# Tuning a nanobody against a Streptomyces BED-type domain-containing protein

The starting design is a 121-residue nanobody that sits across a hydrophobic patch and a neighbouring strand of its target, a BED-type domain-containing protein from Streptomyces.

Target sequence: MLQINTSRVSRWDQHGREHVVQVQRKGAQRTIRCDTCGWRKGAQFLPWLKAEEHLAEAHQATVDPSQT

Starting design: EVQLVESGGRLVRTGGSLRLSCAASGRTSGILAVGWFRQAPGKEREVVAAIMYSDGSTWHADFVKGRFTISRDNAKNTVYLQMNSLKPEDTAVYYCAAYVERPDGGVNTYWGQGTQVTVSS

Here is the predicted structure of the unmutated complex.
């Protein structure tokens, strides 16, 4: 039985557009997928770091208004 | 909110050893992972080691493998980086970062202030 856990990383670009990377864990597998451009990757460690890197590099999305 | 405080950085000679600490406080129940990063002057920040909270698995970058070890003391909410066989190229500000899940599924990243490690020849 495969347990699926999800989390997400969101960042906003300079135009106020939100870009989201979905992070899914299916058993031992971790996959990340960008909702904006369809980029996907498997990650063994720190998928959230990989998500942040993609958002900054591909979409210039570095702003997170949910953090002070 | 999660606060991280690094400590333990100092000047050491080549070949020496040092242990860094990353103490977490606040709403620590949502921590998914902690990573150690470093940044030398004029260089980009790079990941050194990470520990996943779900199963305790660890990862170390190749440039530190066999010399540095990440570990965690669950009772103290503290993550360590044991640094052995230090080289001048290990000179950097070392940061810990925590990846923390909110109840709504979003993930926040919190950074410590950094601790300076200087390795002299």
């Amino acid at each position: 039985m495969l347990q699926i856990n999800t989390s997400r990383v969101s960042r906003w670009d300079q135009h106020g557009r939100e870009h989201v990377v979905q992070v899914q864990r299916k058993g031992a597998q971790r996959t990340i997928r960008c909702d904006t451009c369809g980029w996907r990757k498997g990650a063994q460690f720190l998928p959230w770091l990989k998500a942040e890197e993609h958002l900054a590099e591909a979409h210039q999305a570095t702003v997170d208004p949910s953090q002070t | 909110e999660v606060q991280l405080v690094e400590s333990g950085g100092r000047l050491v000679r080549t070949g020496g050893s040092l242990r860094l600490s990353c103490a977490a406080s606040g709403r620590t129940s949502g921590i998914l992972a902690v990573g150690w990063f470093r940044q030398a002057p004029g260089k980009e920040r790079e990941v050194v080691a990470a520990i996943m909270y779900s199963d305790g698995s660890t990862w170390h970058a190749d440039f530190v493998k066999g010399r540095f070890t990440i570990s965690r003391d669950n009772a103290k909410n503290t993550v360590y980086l044991q640094m052995n066989s230090l080289k001048p190229e290990d000179t950097a500000v070392y940061y810990c970062a925590a990846y923390v899940e909110r109840p709504d599924g979003g993930v926040n990243t919190y950074w410590g202030q950094g601790t300076q490690v200087t390795v002299s020849s």

Numbering runs sequentially along each chain, without an antibody scheme. All structures and changes in binding here come from computation, not experiment.

The target's patch consists of F45, L46, W48 and L49. The binder covers it with L32 from its first binding loop, CDR1, along with A50, M52 and W59 from CDR2, Y99 and V107 from CDR3, and framework residues F37 and V47. CDR3 also supplies polar contacts: G105 and V107 pair their backbones with that of target R8, D104 forms a salt bridge with the same arginine, and T109 hydrogen-bonds to target E52.

Each variant is built from and compared with the working design, the best one so far. Mutations are always in the binder.

## M52R and T109S

M52 in CDR2 rests against target R30 and W48, while T109 in CDR3 bonds to target E52 and Q67. What happens when they become arginine and serine?

The modelled interaction gets weaker, and the starting design stays. R52 reaches target F45 and the backbone of Q44, but leaves W48 and lies close to the positive R30. S109 keeps the bond to E52, which binder Y99 now also engages, but binder positions 108 and 109 lose Q67. Charge repulsion may contribute, though neither mutation is tested alone.

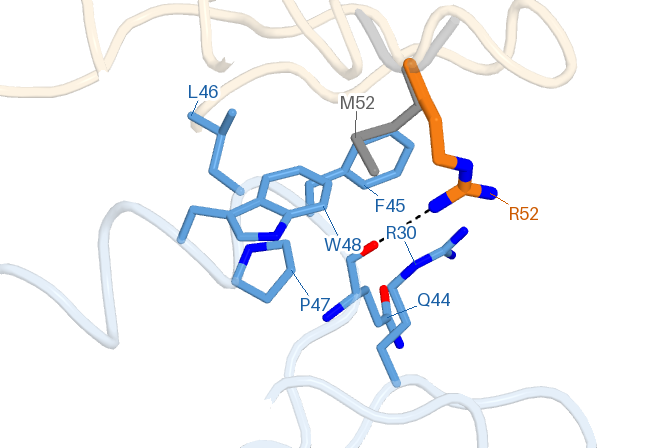
M52R near target R30, F45 and W48, with the old side chain gray, the new one orange and target residues blue. In every panel, a dashed line is a polar contact in that particular model; some don't hold up in repeat predictions, and the text doesn't count them.

## L32V and E101D

L32 in CDR1 lies against target W48, and E101 in CDR3 grazes target T6 and S7. How does shortening both, with their chemistry preserved, affect the design?

It brings a large predicted loss, and the pair is dropped. The model finds no reliable placement for the binder, so new contacts cannot be read. Valine may fall short of W48, but aspartate could also matter.

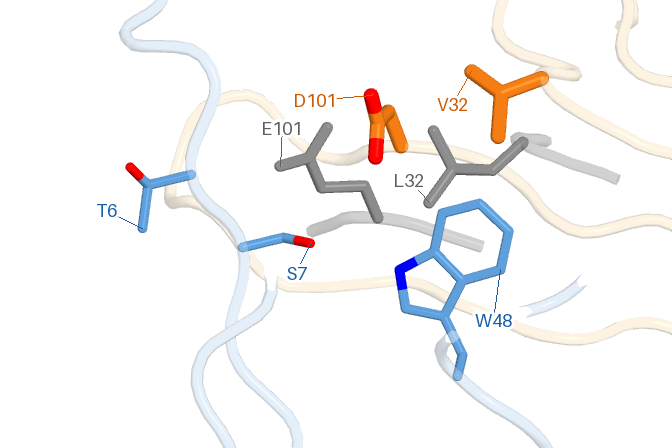
L32V and E101D with target T6, S7 and W48.

## A33K and A50I

A33 in CDR1 brushes target L46 and W48, and A50 in CDR2 sits against L46. What do the larger lysine and isoleucine do here?

By the model, this variant is far less likely to bind, and it is set aside. Its position on the target is uncertain. Either side chain might crowd the patch, and lysine would also bring charge into greasy surroundings.

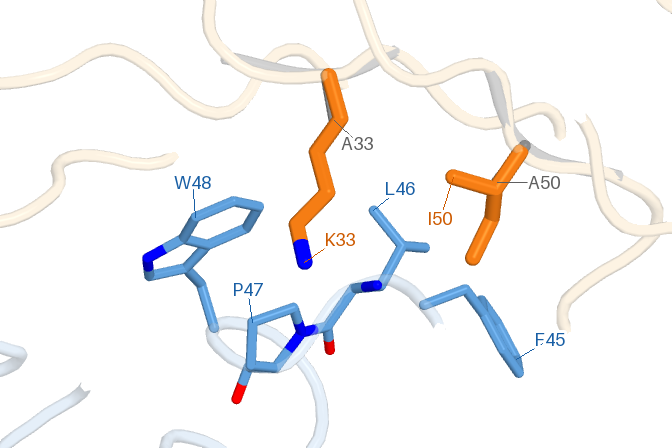
A33K and A50I, laid onto the earlier design's pose, beside target F45, L46, P47 and W48.

## L32A and E101R

Alanine trims the CDR1 leucine that meets target W48, while arginine reverses the CDR3 charge near target T6 and S7. Which way does the prediction move?

The predicted effect is strongly negative, with no dependable complex, and neither mutation stays. Both variants that shorten L32 fare badly, suggesting that its reach matters, although both also alter position 101.

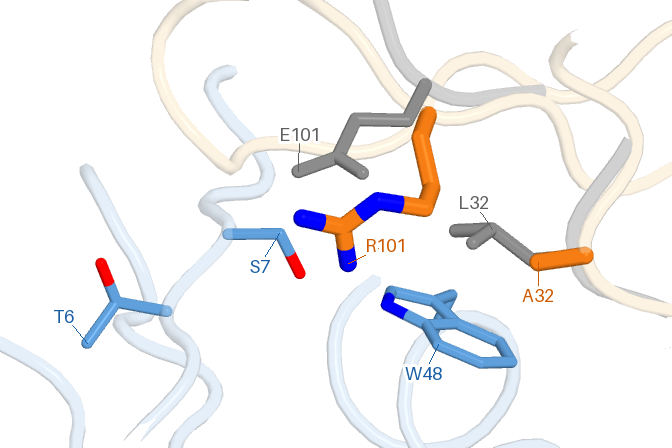
L32A and E101R, superimposed on the earlier design's pose, with target T6, S7 and W48.

## S54G

S54 in CDR2 makes only glancing contact with target R30. What follows from removing its side chain?

The result is a predicted gain, and S54G enters the working design. G54 has no lasting target contact, but its neighbour D55 now forms a salt bridge with R30, and binder A33 settles against target W48. Glycine permits backbone shapes that serine resists, which may let the loop adjust.

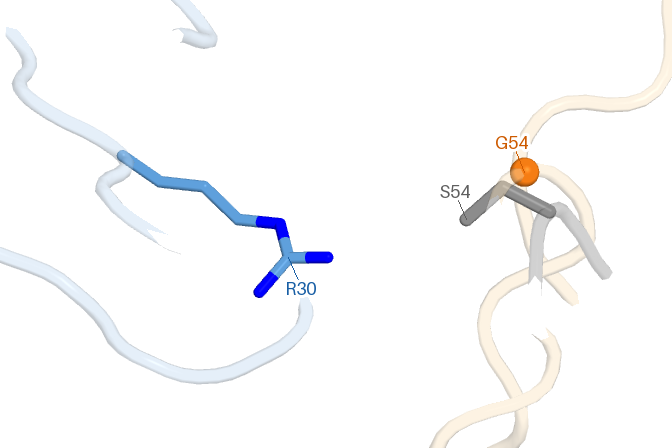
S54G beside target R30.

## Y99F and E101M

In CDR3, Y99 nestles among target L46, W48 and L49, while E101 skims target T6, S7 and R25. What if the first loses its hydroxyl and the second becomes an uncharged methionine?

The modelled interaction gets stronger, and both mutations are carried forward. F99 keeps the same hydrophobic partners, and M101 lightly touches T6 and S7. The binder's recently gained D55 salt bridge and A33 contact disappear, so the contacts do not explain the gain. One possibility is that fewer polar groups must shed water on binding.

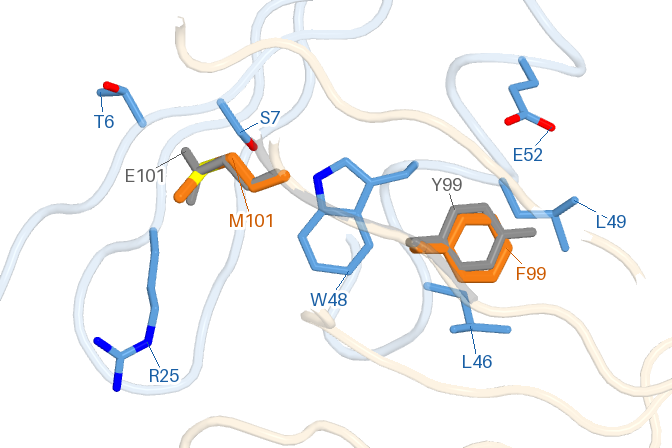
Y99F and E101M with target T6, S7, R25, L46, W48 and L49.

## A50I

Isoleucine returns to CDR2, this time alone, replacing the alanine that meets target L46. How does the site respond to more hydrophobic bulk?

The predicted loss is large, the binder has no convincing placement, and alanine stays. This mutation alone could account for the earlier result with A33K. The space against L46 probably fits little more than a methyl group.

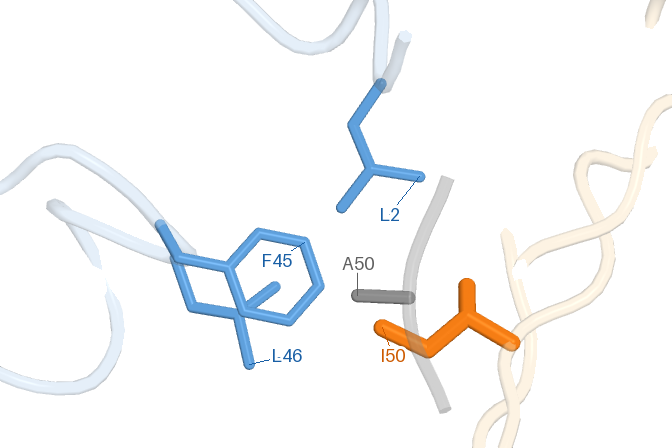
A50I with target L2, F45 and L46.

## S57M, F99L and N108L

S57 in CDR2 contacts target F45. In CDR3, F99 meets target L46, W48 and L49, and N108 leans on target Q67. What comes of methionine at the first site and leucine at the others?

Binding becomes much less likely in the model, which cannot settle on a complex, and the variant is discarded. Leucine may be a poor substitute for the broad ring of F99, though the other mutations could share the blame.

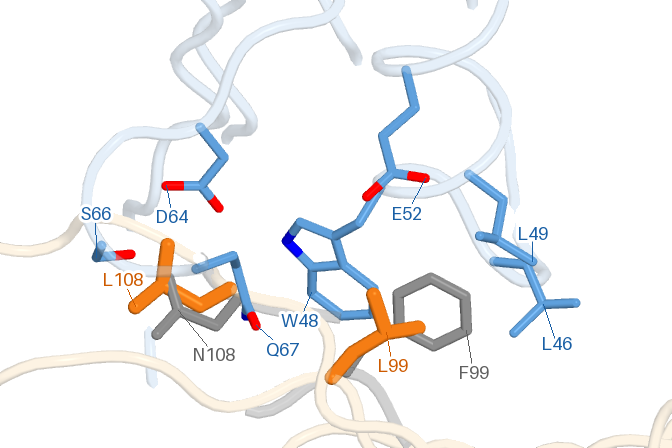
F99L and N108L with target L46, W48, L49, S66 and Q67.

## G105Q and T109D

In CDR3, G105 pairs with the backbone of target R8, and T109 bonds to target E52 and Q67. How do glutamine and aspartate fare in their places?

The modelled interaction gets far weaker, leaving no trustworthy structure, so both are dropped. Aspartate would plausibly repel E52, while glutamine might disturb the backbone shape needed beside R8.

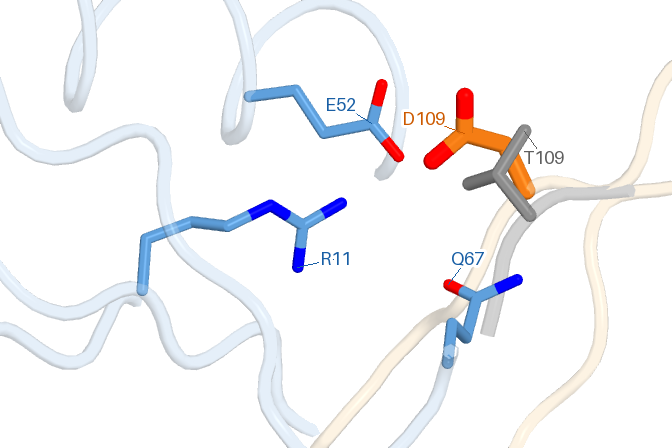
T109D, laid onto the earlier design's pose, near target R11, E52 and Q67.

## A50Y, M101L and G105Q

Tyrosine replaces the CDR2 alanine against target L46. In CDR3, leucine replaces the methionine grazing target T6 and S7, and glutamine the glycine paired with target R8. What is the combined effect?

It is a large predicted loss with an unresolved binding position, and the working design stands. Crowding at position 50 would agree with A50I, but G105Q also recurs from a losing variant, so the cause is not isolated.

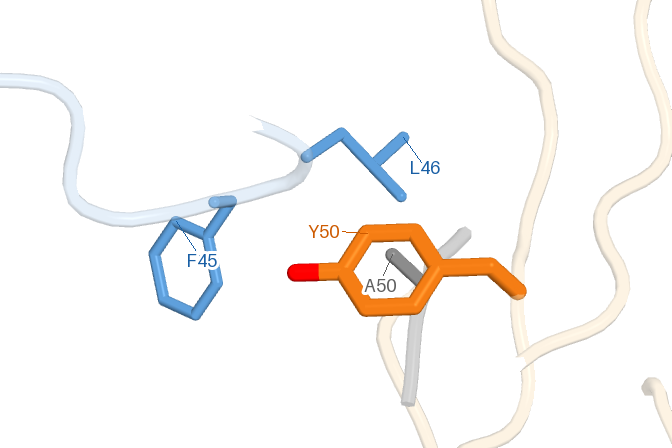
A50Y beside target F45 and L46.

## V107L

V107 in CDR3 pairs with target R8 through its backbone and touches target W48 with its side chain. What difference does leucine's extra carbon make?

The predicted effect is sharply negative, and valine is retained. The model no longer places the binder reliably. Since this residue links the strand to the patch, a longer, differently branched side chain may upset both contacts at once.

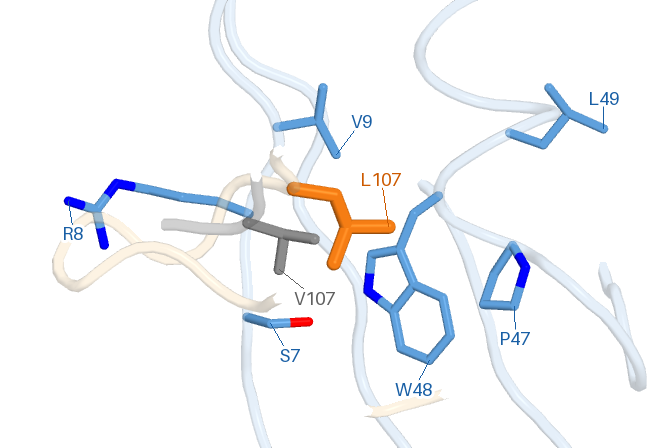
V107L, overlaid on the earlier design's pose, with target R8, V9, P47 and W48.

## L32Y, A50V and Y110L

L32 in CDR1 meets target W48, A50 in CDR2 meets target L46, and Y110 in CDR3 just reaches target Q67. What if the first two grow and the last shrinks?

The variant is much less likely to bind, by the model, and is not kept. No clear arrangement emerges. Valine may overfill position 50, as isoleucine seems to, and tyrosine may be too bulky beside W48.

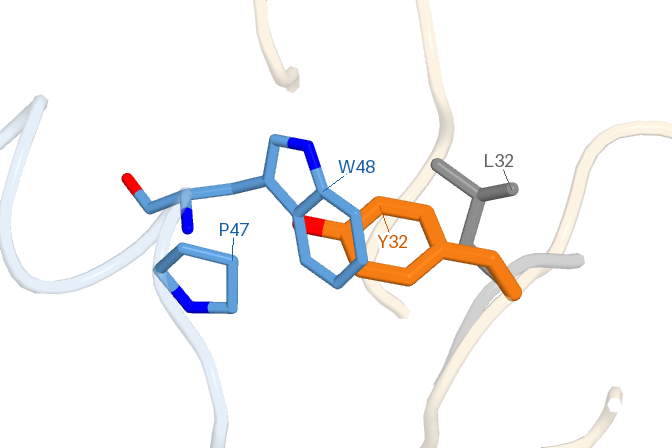
L32Y, placed on the earlier design's pose, beside target P47 and W48.

## F99V and V107K

Both CDR3 residues touch target W48, with F99 also meeting target L46 and L49, and V107 pairing with target R8. Where do valine at 99 and lysine at 107 take the design?

They produce a large predicted loss without a credible complex, and both are abandoned. Removing the ring probably leaves the patch poorly covered, while lysine adds length and charge where even leucine is disfavored.

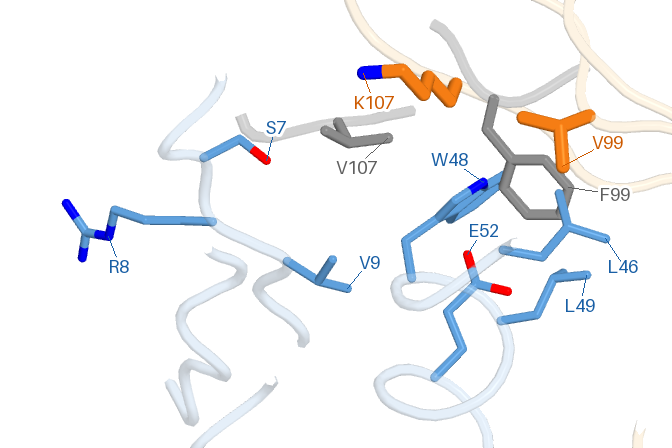
F99V and V107K with target R8, L46, W48 and L49.

## S57A, G106A and T109S

S57 in CDR2 lies against target F45. In CDR3, G106 brushes target R8, and T109 bonds to target E52 and Q67. What do these small substitutions add up to?

The predicted effect is positive, and all three join the working design. A57 still meets F45, A106 still brushes R8, and S109 holds E52 but releases Q67. Binder R102 also loses its bond to target S66. These contacts offer no clear explanation. Alanine may suit the nonpolar F45 better than serine does, but no single mutation can take the credit.

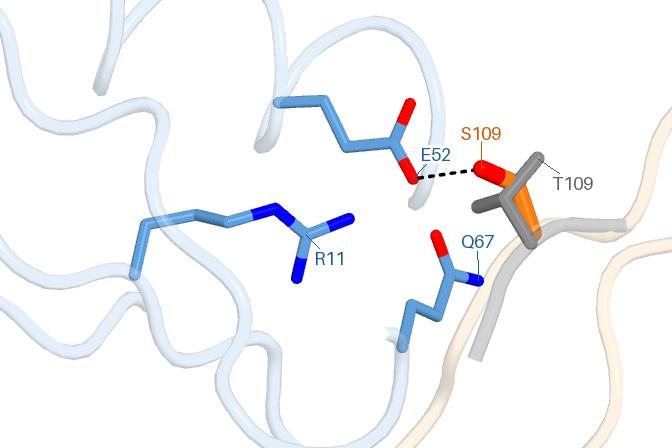
T109S with target R11, E52 and Q67.

## M101I, R102N and S109T

In CDR3, M101 now rests on target I4, R102 sits near the like charge of target R8, and S109 bonds to target E52. What happens with isoleucine, a neutral asparagine and the original threonine?

The modelled interaction weakens, so the working design is unchanged. I101 keeps I4, N102 has no stable target contact, and T109 regains target Q67. Removing a repulsion and restoring a hydrogen bond both look helpful, so the contacts leave this loss unexplained.

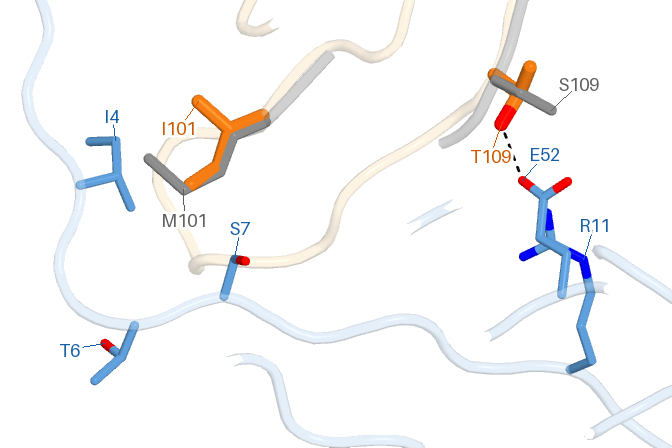
S109T and M101I with target I4, T6, S7, R11 and E52.

## M52R and M101E

M52 in CDR2 now contacts target F45 and W48, and M101 in CDR3 contacts target I4. How does the design respond when both become charged?

Predicted binding falls steeply, the binder's placement is uncertain, and both methionines stay. Arginine may again face target R30, while glutamate is a poor partner for the hydrophobic I4.

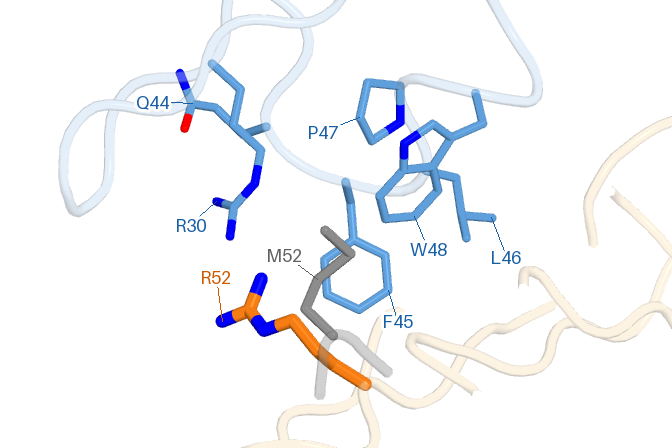
M52R with target R30, Q44, F45 and W48.

## A33V

A33 in CDR1 sits against target W48. What does a modest enlargement to valine do?

It gives a predicted loss, and alanine remains. V33 touches target L46 as well as W48, so added contact does not ensure a better design. The branched side chain may nudge its neighbours out of their preferred fit.

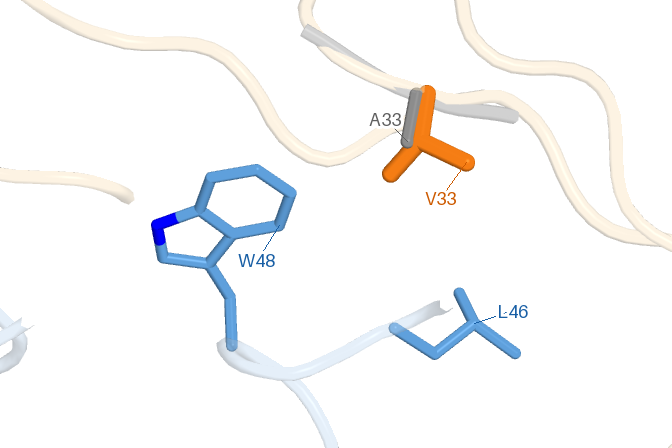
A33V beside target L46 and W48.

## The resulting design and what the target wants

The best design carries S54G, S57A, Y99F, E101M, G106A and T109S. It shows a large predicted gain over the start, with a confidently modelled interface.

Final sequence: EVQLVESGGRLVRTGGSLRLSCAASGRTSGILAVGWFRQAPGKEREVVAAIMYGDGATWHADFVKGRFTISRDNAKNTVYLQMNSLKPEDTAVYYCAAFVMRPDGAVNSYWGQGTQVTVSS

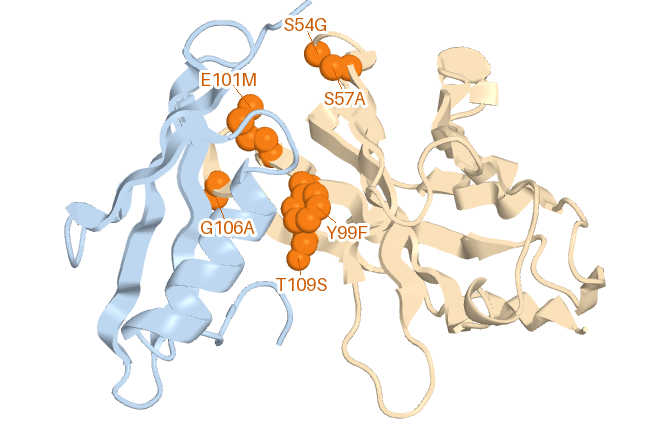
The whole final complex, with the target pale blue, the binder pale orange and side chains that differ from the start as orange spheres.

The predictions favor a closely fitted hydrophobic cover for target F45, L46, W48 and L49. On the binder, that means an aromatic ring at 99, valine at 107 and small alanines at 33 and 50, supported by L32, F37, M52 and W59. Single mutations back the preferences at 33, 50 and 107. Those at 32, 52 and 99 are inferred from combined changes, and F37 and W59 are untested.

Around the patch, the favored design pairs the backbones of binder G105 and V107 with target R8, offers that arginine the acidic D104, and presents a small hydroxyl side chain at 109 to target E52. Glycine is preferred at binder position 54, and methionine at 101 meets target I4.

The predictions argue against extra bulk at binder positions 33, 50 and 107. More tentatively, they disfavor shortening L32, losing the ring at 99, pushing charge into the hydrophobic patch, and placing like charges beside target R30 or E52.